Biochemist: The only tryptophan in our target, a BLUF domain-containing protein from Sneathiella, sits in a loop at the site this nanobody covers.

The target sequence is: MHYLVYVSSARHLMDEEELLAILETSRSSNTNDYITGMLLYKDGSFMQVLEGEESTIERTYARIAKDRRHEGLILLRKGKTEKRYFPGWSMGFRSVNAEDLKNIPGFQNIKDGRFTDPAIVDNPHIAMTALKAFND

The starting nanobody is: EVQLVESGGGLVQAGGSLRLSCAASGFTVSKSIVTWYRQAPGKEREWVAAIYVRGGLYYADSVKGRFTISRDNSKNTVYLQMNSLKPEDTAVYYCNVEILRRGLRLEHYWGQGTQVTVSS

How do they meet?

Structural biologist: The structures and binding effects are all computed, so experiments might tell a different story. Numbering is sequential along each chain, with no antibody scheme. The binder's framework Tyr37 and Trp110 rest against that tryptophan, Trp89. CDR2 lies along a target helix bearing Glu24, Ser28 and Asn32, while CDR3 reaches target Leu19, Leu20, Arg27 and Phe93. Each trial is compared with the parent sequence, the best design so far.

Biochemist: What does Val53Tyr do in CDR2?

Structural biologist: Val53 only grazes target Leu20. Predicted binding is essentially unchanged, so valine stays. The tyrosine lies against target Glu17 and Leu20, but that added contact brings no evident advantage.

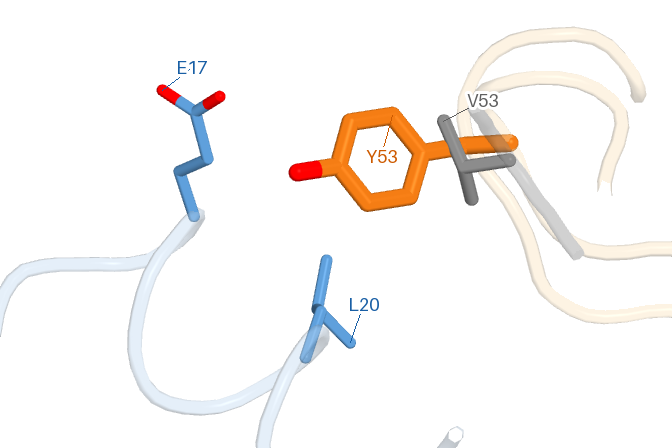
Val53Tyr near target Glu17 and Leu20, with the old side chain gray, the new one orange and target residues blue. Throughout, dashed lines are the polar contacts of just the one model drawn; some don't hold up in repeat predictions, and the text doesn't count them.

Biochemist: And Tyr52Asn, next door?

Structural biologist: Tyr52 rests on target Glu24. The substitution is predicted to impair binding severely, and the variant has no reliable pose. A short amide probably cannot replace the ring's broad surface against the helix.

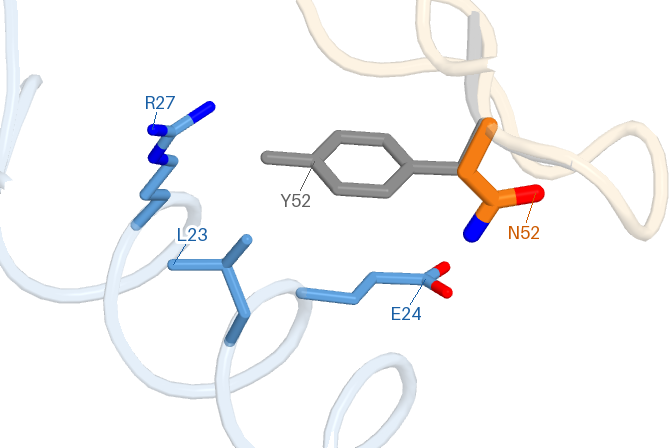
Tyr52Asn overlaid on the parent pose, with target Leu23, Glu24 and Arg27.

Biochemist: What about Tyr59Gln/Arg101Tyr?

Structural biologist: Tyr59 in CDR2 makes a backbone hydrogen bond with target Asn32, and Arg101 in CDR3 brushes target Glu16. The pair is predicted to be neutral and is not kept. Gln59 loses the bond and only skims Asn32, while Tyr101 remains at the fringe of Glu16. Both side chains seem peripheral.

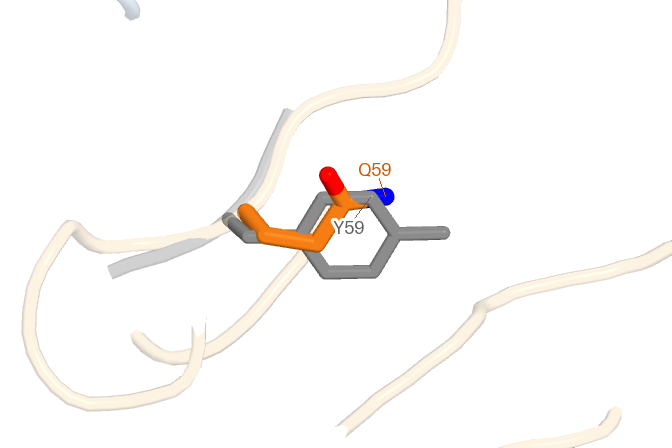
Tyr59Gln, with no target residue close enough to draw.

Biochemist: How does Leu100Tyr fare in CDR3?

Structural biologist: Leu100 sits against target Glu16 and Leu20. Predicted binding is reduced, so leucine stays. The variant cannot be placed with confidence, but a longer, rigid ring with a hydroxyl may fit poorly where an aliphatic side chain sits.

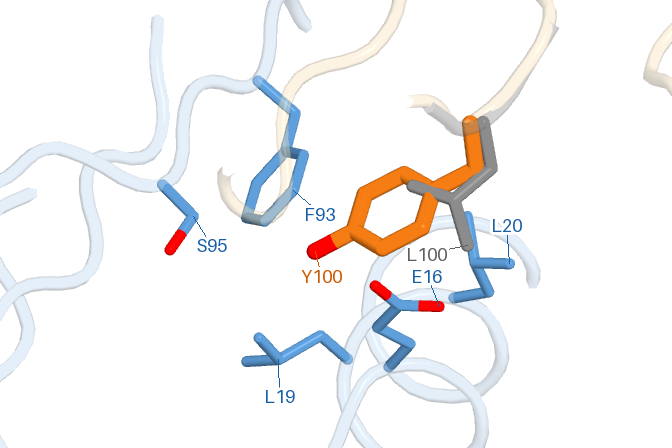
Leu100Tyr with target Glu16, Leu19, Leu20, Phe93 and Ser95.

Biochemist: And Glu98His/Gly103Tyr, in the same loop?

Structural biologist: Glu98 forms a salt bridge with target Arg27, and Gly103 just reaches target Ser95. Together the substitutions are predicted to be strongly deleterious, leaving no dependable pose. Losing the negative charge opposite the arginine is a plausible cause, though this trial cannot separate the two changes.

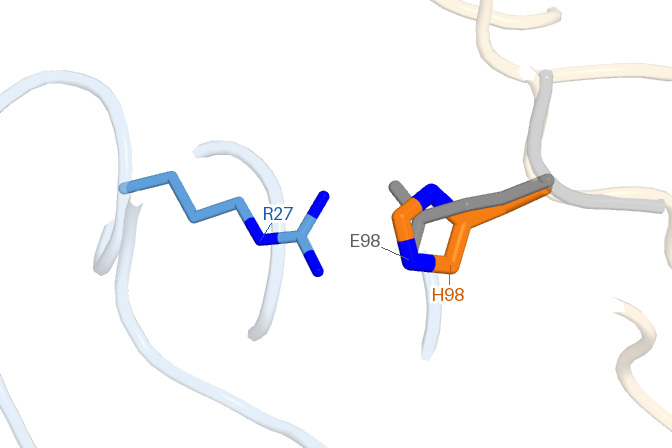
Glu98His overlaid on the parent pose, with target Arg27.

Biochemist: What happens with Tyr58Ser in CDR2?

Structural biologist: Tyr58 hydrogen-bonds to target Glu24 and lies against both it and Ser28. The substitution is predicted to improve binding and enters the parent sequence. Ser58 hardly reaches Ser28, but binder Tyr52 now meets target Arg27, and Val53 gains packing against target Leu20 and a backbone hydrogen bond with Glu24. In exchange, binder Leu100 loses its packing with Glu16 and Leu20, as does Leu106 with Phe93. Removing the ring may let the rest of CDR2 settle onto the helix.

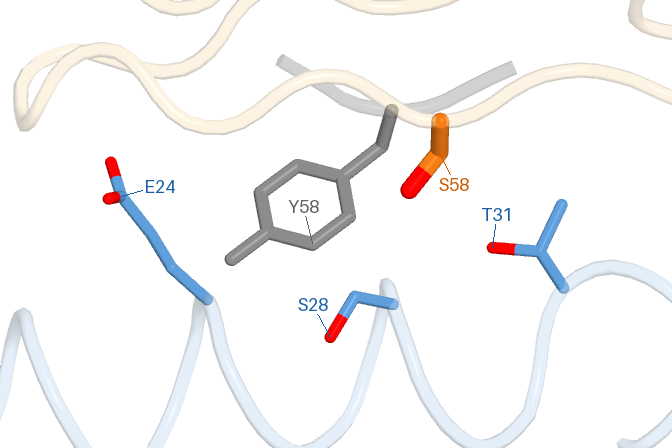
Tyr58Ser with target Glu24, Ser28 and Thr31.

Biochemist: What does Gly103Trp do in CDR3?

Structural biologist: Gly103 now has a backbone hydrogen bond with target Glu16. Predicted binding is improved, and tryptophan is carried forward. It keeps that bond and spreads over target Asp15, Glu16 and Leu19, while binder Leu100 regains target Leu20. The indole probably helps by covering surface at the start of the helix that glycine leaves open.

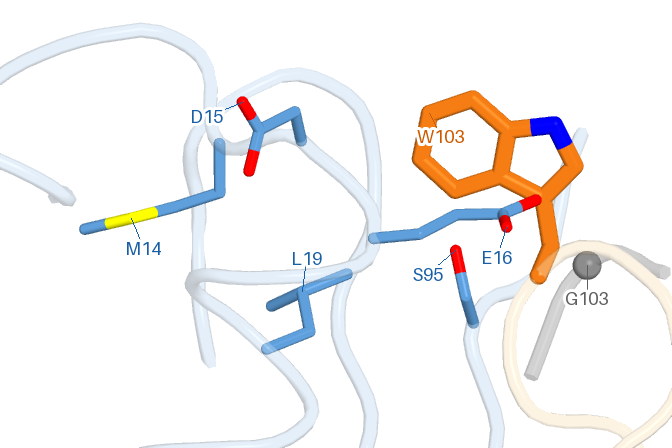
Gly103Trp with target Met14, Asp15, Glu16, Leu19 and Ser95.

Biochemist: And Ile33Leu, in CDR1?

Structural biologist: Ile33 has only glancing contact with target Leu23, Glu24 and Arg27. Predicted binding is sharply reduced, and no trustworthy pose emerges. Such light contacts do not explain the loss. Perhaps isoleucine's beta-branched shape supports the neighboring loops.

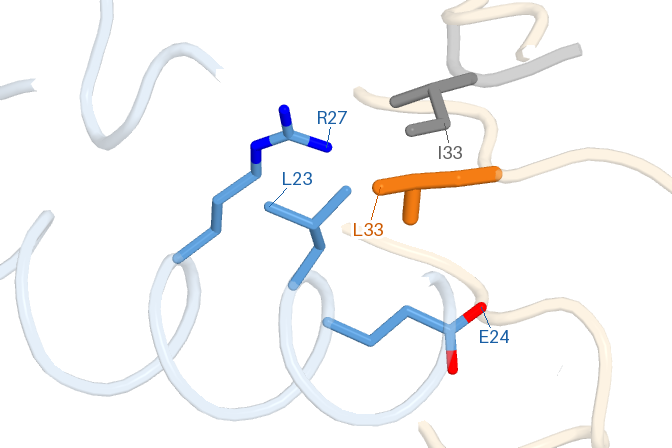
Ile33Leu with target Leu23, Glu24 and Arg27.

Biochemist: What about Tyr59Phe?

Structural biologist: Tyr59 still has its backbone hydrogen bond with target Asn32. The change is predicted to be neutral, so tyrosine remains. Phenylalanine keeps the bond, suggesting that the hydroxyl contributes little.

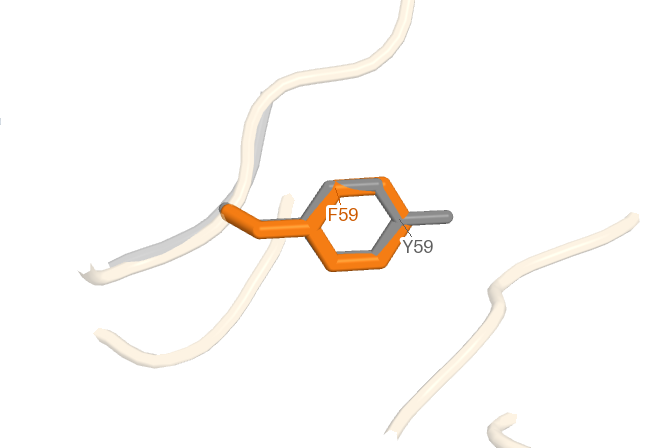
Tyr59Phe, with no target residue near enough to show.

Biochemist: How does Ile33Leu/Leu104Ile do?

Structural biologist: Ile33 skims the helix, while Leu104 in CDR3 nestles against target Leu19, Leu20 and Phe93. The pair is predicted to impair binding greatly, and its placement is uncertain. Ile33Leu alone already carries a large penalty, so we cannot tell whether Leu104Ile does any harm.

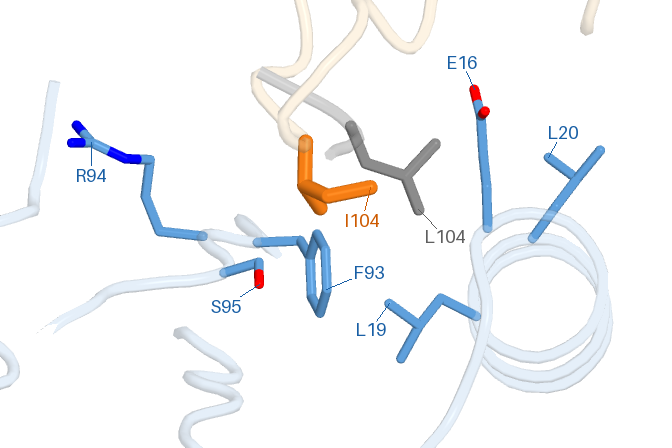
Leu104Ile with target Glu16, Leu19, Leu20, Phe93, Arg94 and Ser95.

Biochemist: And Tyr52Ile?

Structural biologist: In this parent sequence, Tyr52 spans target Glu24, Arg27 and Ser28. Isoleucine is predicted to be highly deleterious, with no convincing pose. Hydrophobicity alone appears insufficient, and the ring's reach and flat face may be what suits this stretch of helix.

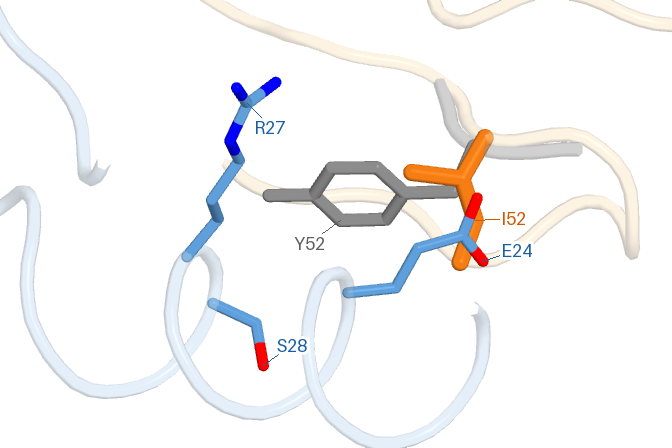
Tyr52Ile overlaid on the parent pose, with target Glu24, Arg27 and Ser28.

Biochemist: What comes of Val53Leu?

Structural biologist: Val53 leans on target Leu20 and makes a backbone hydrogen bond with Glu24. Predicted binding is greatly reduced. Leucine keeps both interactions, but binder Arg54 loses target Leu20, and Trp103 loses its packing with Asp15 and its bond to Glu16. New contacts from binder Ser58, Leu104 and Arg105 to target Ser28, Ser95 and Arg94, respectively, evidently do not compensate. The cost may lie in this wider rearrangement. Size alone is a doubtful explanation, since tyrosine is tolerated in the starting design.

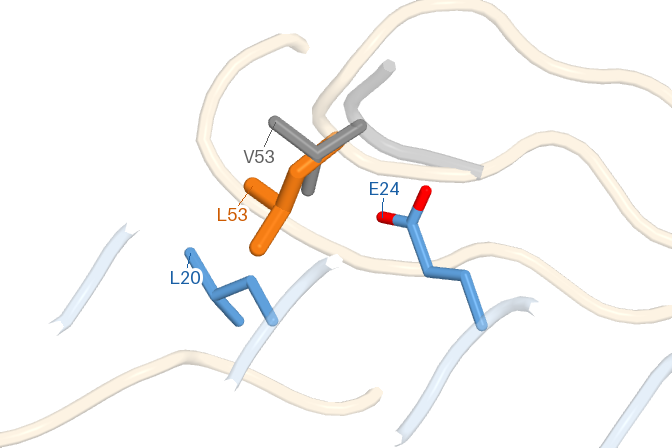
Val53Leu with target Leu20 and Glu24.

Biochemist: What about Val53Ala/Ser58Asn?

Structural biologist: Val53 has those same contacts, and Ser58 only brushes target Ser28. The pair is predicted to be beneficial, and both join the parent sequence. Ala53 keeps the backbone bond but gives up Leu20, while Asn58 meets target Thr31 and hydrogen-bonds to Asn32.

The pose also shifts. Binder Ile33 settles against target Leu20 and Glu24, and binder Thr35 against Trp89. Binder Arg54 loses packing with Leu20 and Glu24, and Tyr59 loses its bond to Asn32. The new polar contact and the closer seating of CDR1 may both help, but neither substitution can be credited alone.

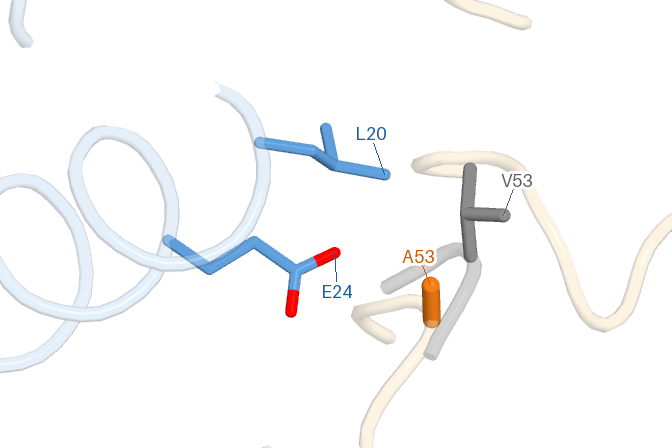
Val53Ala with target Leu20 and Glu24.

Biochemist: How does Leu100Tyr/Leu106Met fare in CDR3?

Structural biologist: Leu100 now sits among target Glu16, Leu19, Leu20 and Phe93, and Leu106 also contacts Phe93. This combination is predicted to impair binding severely, and the complex cannot be modelled confidently. Tyrosine is the likelier culprit, given its earlier result alone, but methionine's effect is not isolated.

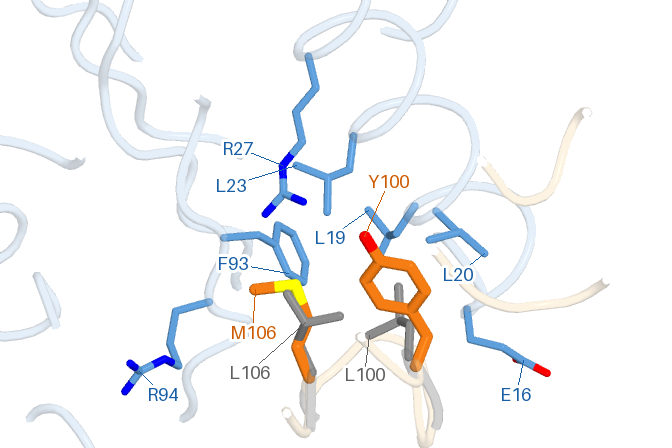
Leu100Tyr/Leu106Met overlaid on the parent pose, with target residues including Glu16, Leu19, Leu20 and Phe93.

Biochemist: And Leu100Ser?

Structural biologist: Leu100 starts from that same largely hydrophobic patch. With serine, predicted binding is much reduced. Ser100 makes no stable target contact. Binder Thr35 loses its packing with Trp89, Tyr37 its hydrogen bond to Trp89, and Asn58 its contact with Thr31. Binder Arg54 regains packing with Glu24, and Tyr59 and Asp61 form backbone bonds with Asn32. Serine is probably too small and polar to hold the patch, letting the whole interface slip.

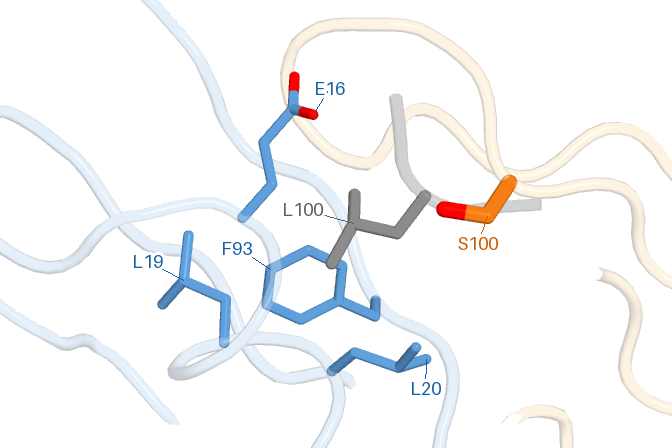
Leu100Ser with target Glu16, Leu19, Leu20 and Phe93.

Biochemist: What does Tyr52Glu do?

Structural biologist: Tyr52 still covers target Glu24, Arg27 and Ser28. Glutamate is predicted to be strongly deleterious, with no reliable pose. Although it could in principle pair with Arg27, it puts negative charge near Glu24. Like asparagine and isoleucine, it also lacks the ring, which is the simplest shared explanation.

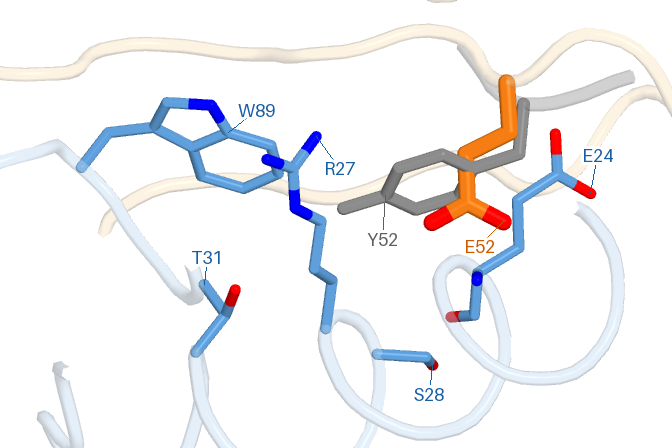
Tyr52Glu with target Glu24, Arg27, Ser28, Thr31 and Trp89.

Biochemist: And Asn58Phe?

Structural biologist: Asn58 rests on target Thr31 and hydrogen-bonds to Asn32. Predicted binding is sharply reduced, so asparagine stays. The pose is uncertain, but phenylalanine cannot make a side-chain hydrogen bond, and it may crowd the helix as the original tyrosine perhaps does.

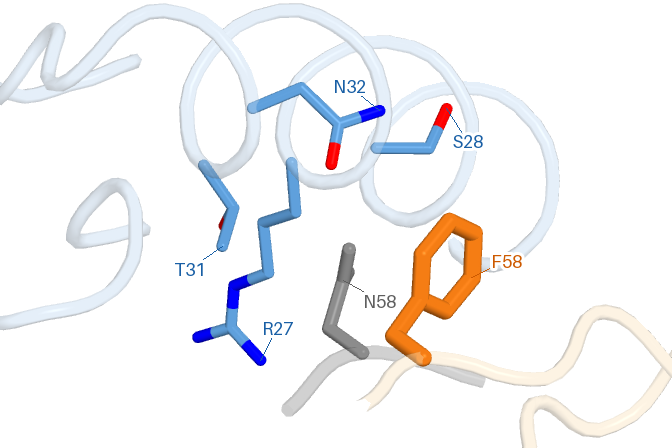
Asn58Phe with target Arg27, Ser28, Thr31 and Asn32.

Biochemist: Which design comes out best overall?

Structural biologist: It carries Val53Ala/Tyr58Asn/Gly103Trp relative to the start. Its predicted binding is greatly improved, and its interface is modelled with confidence.

Its sequence is: EVQLVESGGGLVQAGGSLRLSCAASGFTVSKSIVTWYRQAPGKEREWVAAIYARGGLNYADSVKGRFTISRDNSKNTVYLQMNSLKPEDTAVYYCNVEILRRWLRLEHYWGQGTQVTVSS

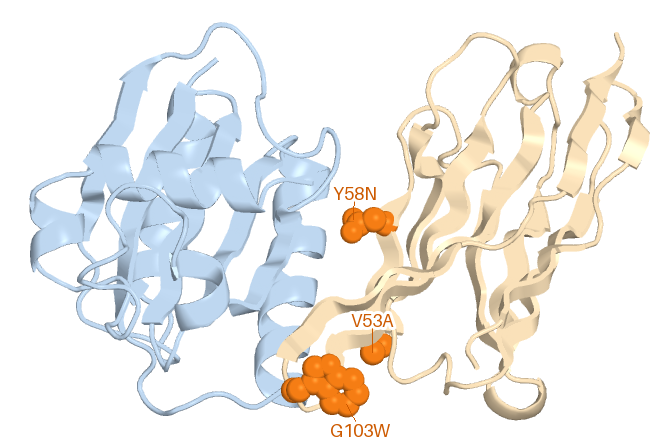
The final complex, with the target pale blue, the binder pale orange and side chains that differ from the start as orange spheres.

Biochemist: So what does this target want from a binder?

Structural biologist: Along the target helix, the predictions favor tyrosine at binder position 52, lying across Glu24, Arg27 and Ser28. They favor alanine at 53 together with asparagine at 58, the first making a backbone bond with Glu24 and the second reaching Thr31 and Asn32. Binder Glu98 supplies a negative charge opposite Arg27, although its importance is tested only in a pair.

On the hydrophobic patch of target Leu19, Leu20 and Phe93, they favor leucine at binder position 100, flanked by Leu104 and Leu106. Tryptophan at 103 is favored when introduced, but it is not among the final pose's clear contacts, so its role there is uncertain. Target Trp89 is held by binder Thr35, Tyr37, Trp47 and Ala50, none of which is varied.

The predictions argue against removing the ring at 52, placing an aromatic at 58, using tyrosine or serine at 100, or putting leucine at 33 or 53, however conservative that looks. Positions 59 and 101 appear more forgiving. Overall, they favor a flat aromatic on the helix, compact neighbors that let CDR2 settle, and well-fitted aliphatic side chains on the hydrophobic patch.